Side-chain swaps in a minibinder against a PIN family toxin

The surface covered by this binder had an exposed hydrophobic patch, a cluster of acidic side chains beside it, and a rim of loops bearing aromatic and charged residues. It belonged to the PIN family toxin component of a toxin-antitoxin system from Betaproteobacteria. All structures here were modeled, and every effect on binding is a prediction, not a measurement.

Target sequence: MVPSRAAGNKAVSEYPLAQAGEGWGEGGDGSNSVLNMTRLVIDTNVLVSALIFKDSRHLPLREAWQQKRITPLMSIATYRELKHVLGYPMFKLEDHQITEAVALIGPYIEWVAIDADRAATLPKCSDRDDQKFLQVAMCGGAAALLSYDRALLKMKRGLPFPVLKPEVWTATAFG

Starting binder, 65 residues: MRRRRVSPRMREEFDRLIRQLSRYSPHDPYLRRLLENLESMGIEALGLDRRFFRFMRRLLRQYQR

Predicted starting complex, target first:
């Protein structure tokens, strides 16, 4: 699977809206197949906020994956980071609450295996803990990586996929 | 958890992040509860390391925008 960013191969330009079918969302009526599901890598802090903060900022994103209008891509490494962060003691989540939080995304995850050759083509992050997000996005052929991190947002020129703040993506996709 | 001391620099950064996040807690009950938990547990119990600060800084950026 080579997400080589071939020019024109998959213009992100049309994360749907026009006449594209409406989203599958619960309230949306169209169909996810008509809107073409968007496959996204999502930075851990965004997922944590969507899973355990009832912050309206990320509710549309969570609704979108639950309605299968987007597909979160994860590797084992990014999944482990999510579980690790959910276990931080300041969240005061009991084991069953962590399980419940993960269940809000687990059935919707598309698992990505990291191909060493494709991963080797990526530029190096200044924060080595961010490299795993780039690897998932490259090896999974993600339409975008969602993050607030400035270093990641500035790397877009060296990447075959865009890096966007979540609200930039949400405003484009859901209007 | 963590079996070592918190440096003065780490304590300063922690205090700064808490102060900055506190601006947003009146409007976000989950953030308020998070900050209350952080304060009640004390910095030594939190396992502060580079990854914890990485997460907290990104959390702050969510609110600053």
């Amino acid at each position: 699977m080579v997400p080589s960013r071939a020019a024109g191969n998959k213009a992100v330009s049309e994360y749907p809206l026009a006449q594209a079918g409406e989203g599958w969302g619960e309230g949306g009526d169209g169909s996810n197949s008509v809107l073409n599901m968007t496959r996204l890598v999502i930075d851990t802090n965004v997922l944590v906020s969507a899973l355990i903060f009832k912050d309206s900022r990320h509710l549309p994103l969570r609704e979108a994956w639950q309605q299968k209008r987007i597909t979160p891509l994860m590797s084992i490494a990014t999944y482990r980071e999510l579980k690790h962060v959910l276990g931080y003691p300041m969240f005061k989540l009991e084991d069953h609450q962590i399980t419940e939080a993960v269940a809000l995304i687990g059935p919707y995850i598309e698992w990505v295996a990291i191909d060493a050759d494709r991963a080797a083509t990526l530029p190096k992050c200044s924060d080595r803990d961010d490299q795993k997000f780039l690897q998932v996005a490259m090896c999974g052929g993600a339409a975008a990586l969602l993050s607030y991190d400035r270093a990641l947002l500035k790397m877009k020129r060296g990447l075959p996929f865009p890096v966007l703040k979540p609200e930039v993506w949400t405003a484009t996709a859901f209007g | 958890m963590r079996r070592r001391r918190v440096s003065p620099r780490m304590r300063e950064e922690f205090d700064r992040l808490i102060r900055q996040l506190s601006r947003y807690s009146p409007h976000d009950p989950y953030l308020r509860r998070l900050l209350e938990n952080l304060e009640s547990m004390g910095i030594e119990a939190l396992g502060l390391d580079r990854r914890f600060f990485r997460f907290m800084r990104r959390l702050l950026r969510q609110y600053q925008r």

The binder's second helix lay across target M90 and F91. Its third helix shared that patch and reached the acidic cluster with three arginines. Each round tested one swap against the baseline, the best design up to that point.

Round 1 tried L38I in the second helix, where the leucine rested on target M90. The swap was predicted to be tolerated, and the baseline stayed. Isoleucine kept the same contact, suggesting that the position of the branch mattered little here.

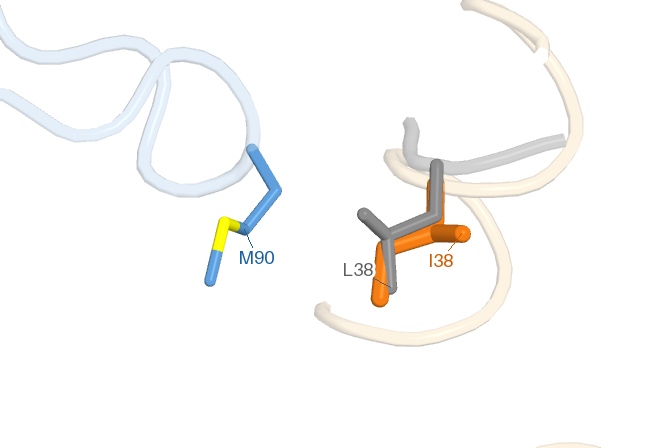
L38I beside target M90, with the old side chain in gray, the new one in orange and the target in blue. Here and below, any dashes link polar atoms that lie close in one sampled model; the text follows the consensus of the predictions, so the two can differ.

Round 2 made S40W at a second-helix serine that only grazed target K92. The predicted effect was negative. Tryptophan found no stable partner, and although binder N37 gained a hydrogen bond to K92, binder M41 and F55 both lost contact with target M90. The bulky ring may have disturbed the packing nearby.

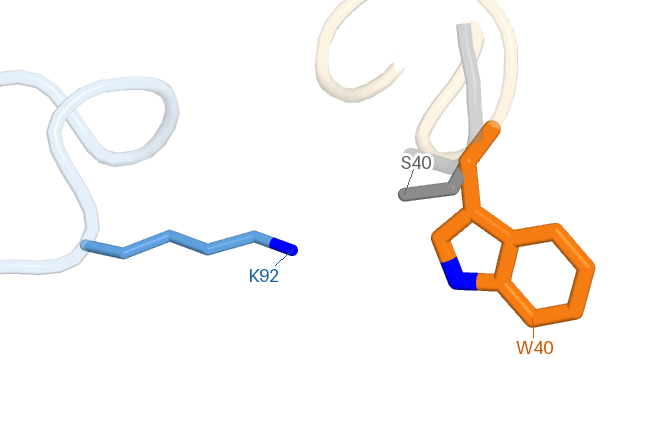
S40W with target K92.

Round 3 tested R58H in the third helix. The arginine formed salt bridges with target D43, D130 and D149 and lay against N45. The calculation strongly disfavored the swap, and the binder could no longer be placed reliably. Histidine, shorter and mostly uncharged, probably could not satisfy those clustered carboxylates.

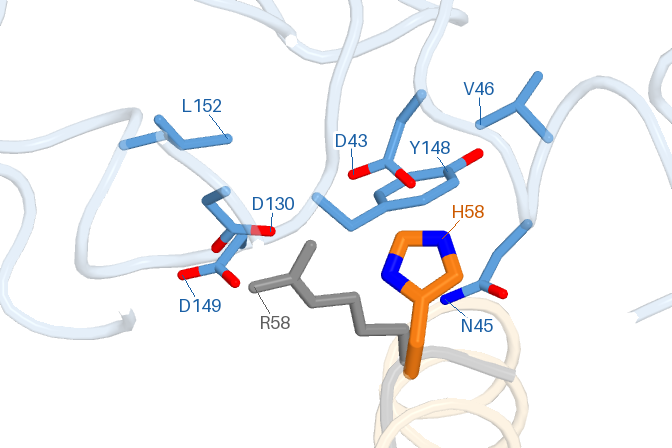
R58H among target D43, N45, D130 and D149.

In round 4, L34E replaced a second-helix leucine that sat against target M90 and F91. It was predicted to be severely damaging. No trustworthy bound arrangement emerged, plausibly because burying a carboxylate on a nonpolar patch means stripping away its water with nothing in return.

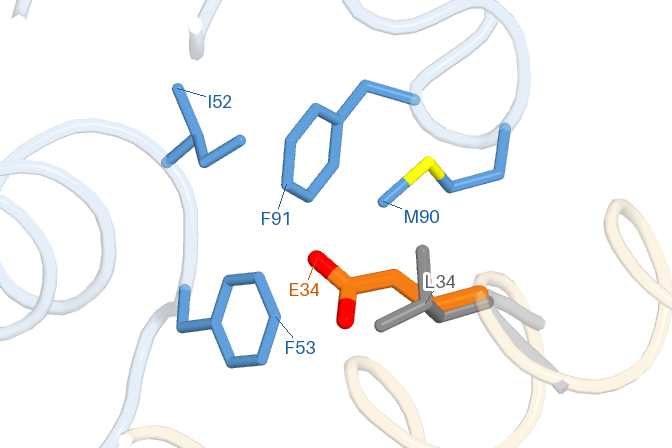
L34E laid onto the earlier design's pose, near target I52, F53, M90 and F91.

Round 5 returned to the serine at the fringe of target K92 with S40P. The predicted effect was neutral. Proline made no lasting contact, while at target R57 a salt bridge from binder D28 appeared and a backbone hydrogen bond from binder Q62 vanished. Proline often strains a helix, but no net cost showed here.

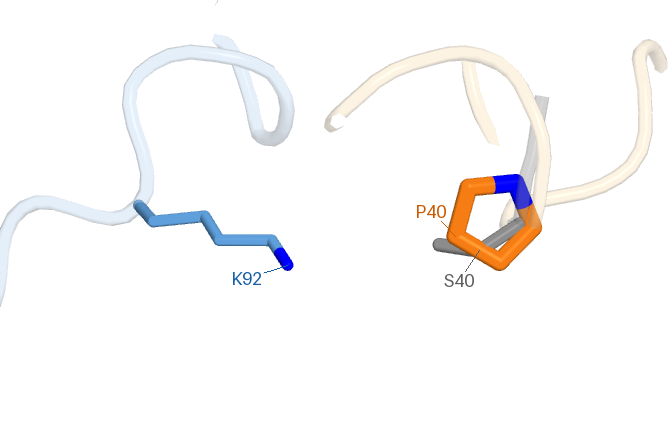
S40P with target K92.

Round 6 introduced R61L in the third helix, where the arginine brushed target Y148 and R150. The variant was far superior by the score and became the baseline. Leucine settled against Y148, and binder Y30, L59 and R65 gained contacts with target I52, F53 and R57, respectively. A nonpolar side chain probably suited the tyrosine ring, and removing a positive charge near target R150 may also have helped.

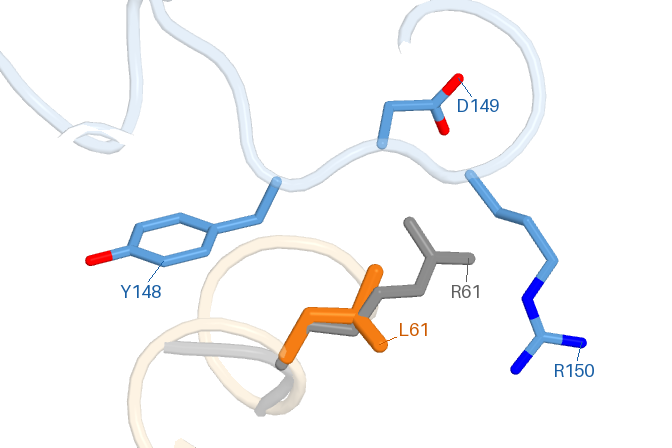
R61L with target Y148, D149 and R150.

Round 7 applied Y30D to a second-helix tyrosine that leaned on target I52 and F53. The predicted effect was positive, and the swap was carried forward. Aspartate touched target F53 and K54 and hydrogen-bonded to the backbone of K54 and D55, while the backbone of binder F52 gained a hydrogen bond to target Y88. A short acceptor apparently fitted this loop better than a large ring.

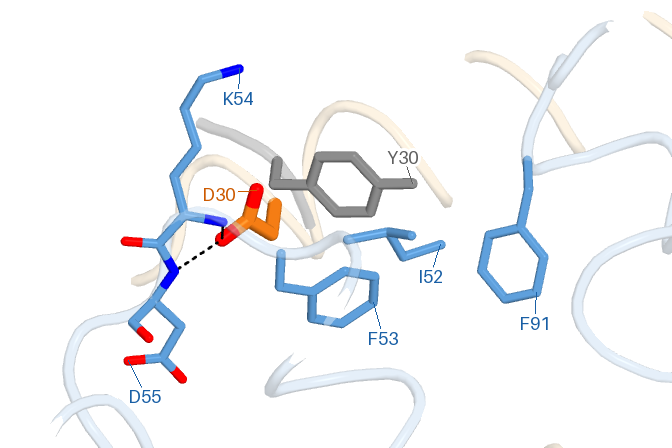
Y30D with target I52, F53, K54 and D55.

Round 8 tried L34V, again at the leucine covering target M90 and F91. The result was far inferior by the score. Valine held no consistent contact, and binder R50 lost its salt bridges to target D127 and D129. Being hydrophobic was seemingly not enough without the length to reach the patch.

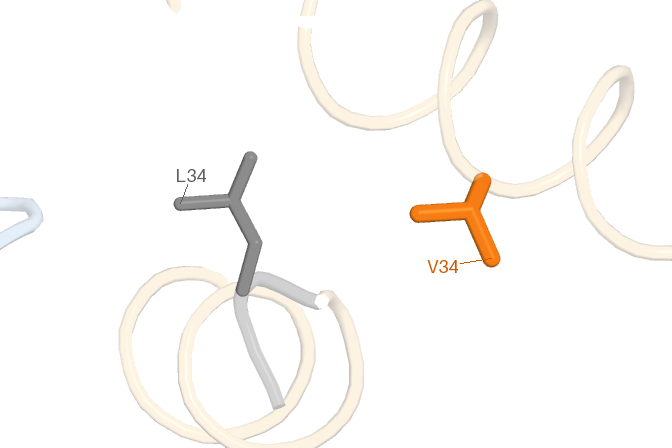
L34V with the old binder laid onto the new pose and no target residue close enough to draw.

Round 9 made L38M at the other second-helix leucine touching target M90. The calculation favored it, so it joined R61L + Y30D in the baseline. Methionine kept that contact, binder F55 regained M90 and binder M41 met target K92, though binder M56 and L59 lost contacts with target M90 and N45, respectively. The flexible chain may have let its neighbors settle, but the contacts gave no clear explanation.

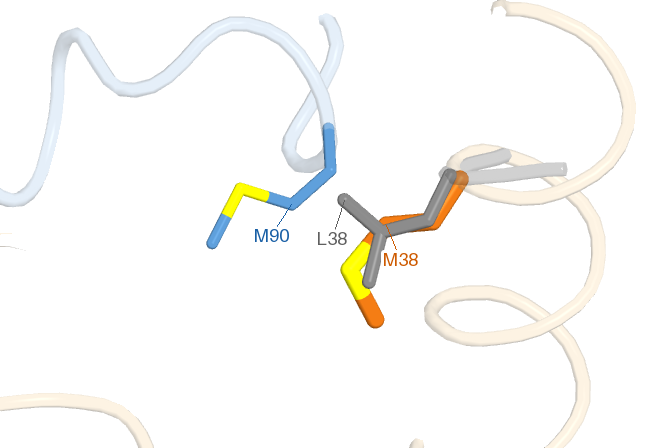
L38M with target M90.

Round 10 placed R65P at the binder's C-terminus. The arginine formed a salt bridge with target E167 and lay against Y148 and the similarly charged R57. The calculation showed no real preference, and the baseline stood. Proline gave up those contacts, while binder Y63 picked up target R57. Lost attraction and relieved repulsion may have roughly canceled.

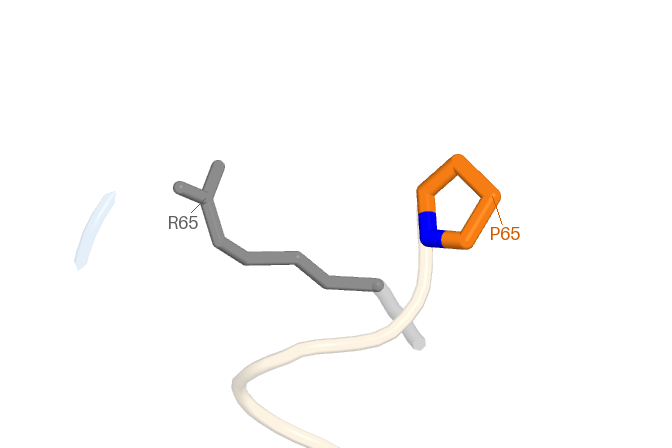
R65P with the old binder laid onto the new pose and no target residue near enough to show.

In round 11, M38Q changed the methionine resting on target M90. It was predicted to be tolerated, without a gain, so methionine stayed. Glutamine still touched M90, which traded contacts with binder N37 and F55 for ones with L46 and M56. Since glutamine matched methionine, a long, flexible shape may have counted for more here than hydrophobicity.

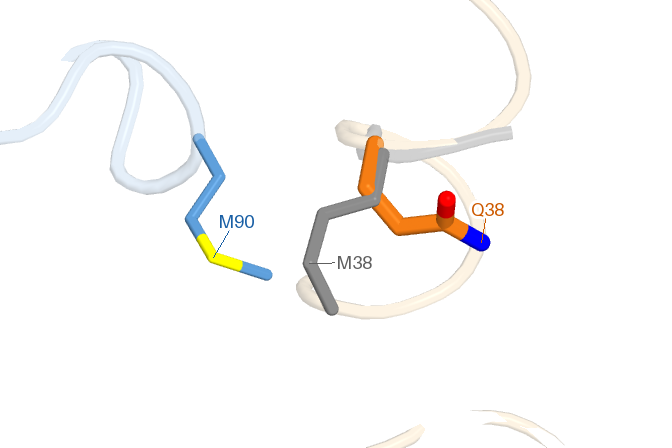
M38Q with target M90.

Round 12 tested Y63L at a third-helix tyrosine in marginal contact with target F53 and R57. The variant was about level with the baseline by the score and was not kept. Leucine only skimmed R57, and binder L59 lost its contact with F53. The position probably contributed little with either side chain.

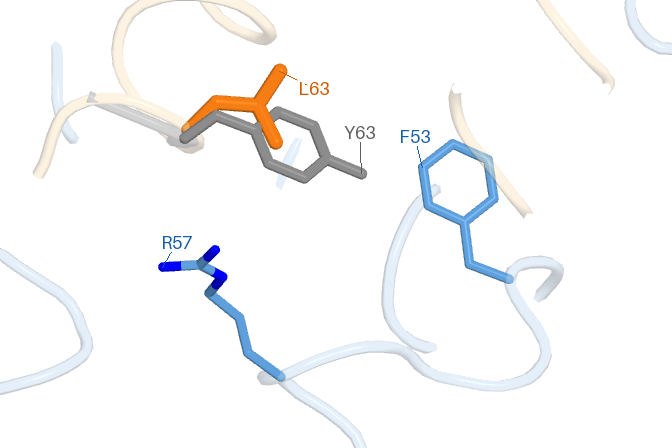
Y63L with target F53 and R57.

Round 13 tried D30N. The aspartate touched target F53 and K54 and bonded to the backbone of K54 and D55, with its charge close to that of D55. The predicted effect was neutral, and aspartate remained. Asparagine kept the packing and the K54 bond but shed both the D55 bond and the repulsion. Size and hydrogen bonding therefore seemed more important than charge.

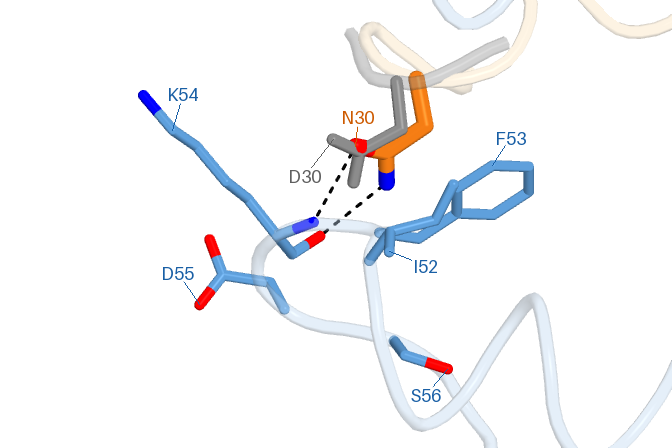
D30N with target F53, K54 and D55.

Round 14 made F55I in the third helix, where the ring nestled among target N45, V48, V85, Y88, M90 and F91. The swap was disfavored by the calculation. Isoleucine reached only target T44 and V85, and binder R51 lost its backbone hydrogen bond to Y88. The smaller side chain likely underfilled the pocket, even though binder L46 and M56 gained contact with M90.

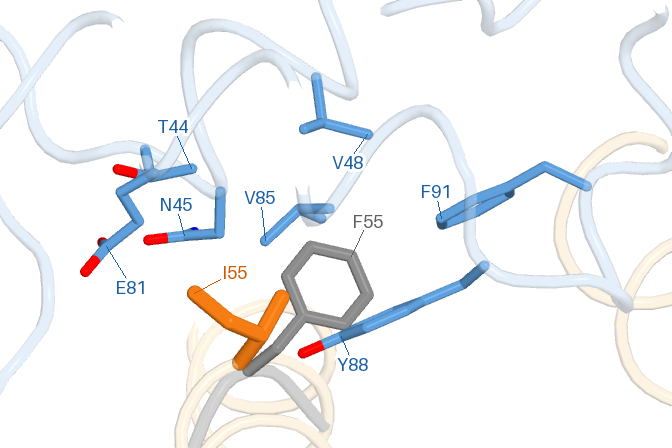
F55I among target T44, N45, V48, V85, Y88 and F91.

Round 15 introduced R50L at a third-helix arginine that paired with target D127 and D129, close to R128. The predicted effect was strongly negative. Leucine had no regular partner, and binder R51 and F52 lost their backbone hydrogen bonds to target Y88. The salt bridges had probably helped hold this end of the helix in position.

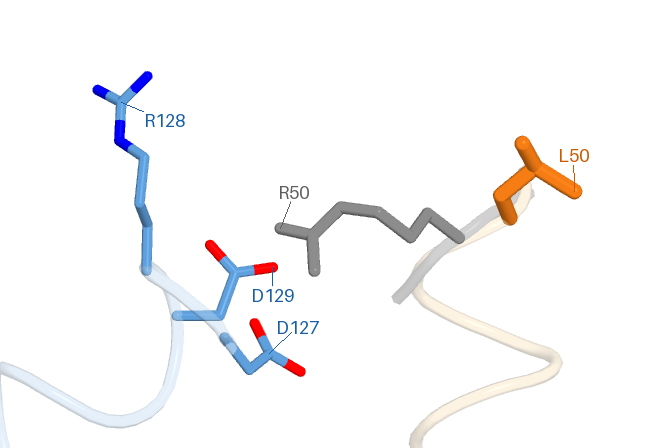
R50L with target D127, R128 and D129.

Round 16 tested L34A at the leucine lying on target M90 and F91. The calculation heavily disfavored it and gave no dependable placement for the binder. Together with glutamate and valine, alanine pointed to a need for both nonpolar character and reach at this position.

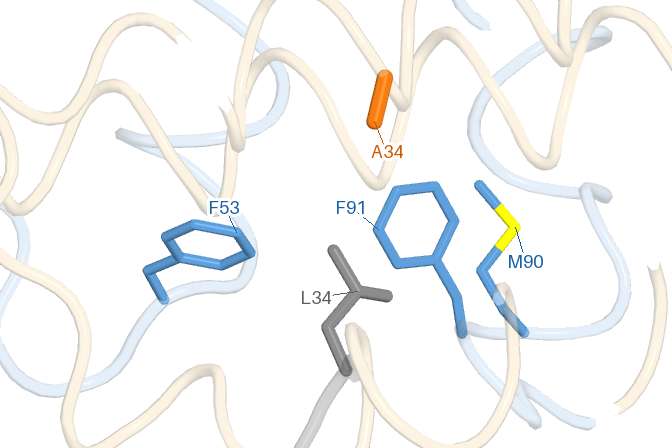
L34A laid onto the earlier design's pose, near target F53, M90 and F91.

The best design overall came from round 9 and carried Y30D + L38M + R61L. It was far superior to the start by the score, and its interface was modeled with confidence.

Final binder: MRRRRVSPRMREEFDRLIRQLSRYSPHDPDLRRLLENMESMGIEALGLDRRFFRFMRRLLLQYQR

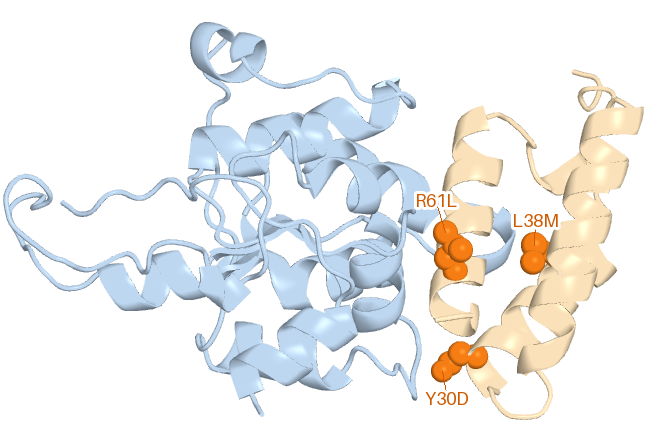
The whole final complex, with the target in pale blue, the binder in pale orange and the side chains that differ from the start as orange spheres.

Against this target, the predictions favored a binder that served both the hydrophobic patch and the acidic cluster. On the patch, that meant leucine at binder position 34 against target M90 and F91, and a large aromatic side chain at binder position 55. For the acids, it meant arginines at binder positions 50 and 58. Binder R54 also formed salt bridges, with target E81, D127 and D130, but was never varied.

Around that core, the calculation preferred leucine at binder position 61 against target Y148, a short hydrogen-bond acceptor such as aspartate or asparagine at binder position 30 facing the backbone of target K54, and flexible methionine or glutamine at binder position 38 beside target M90. Binder positions 63 and 65 each tolerated the one swap tried. The predictions argued against shortening or charging binder L34, shrinking F55, replacing R50 or R58 with shorter, uncharged residues, and putting a bulky ring at position 40.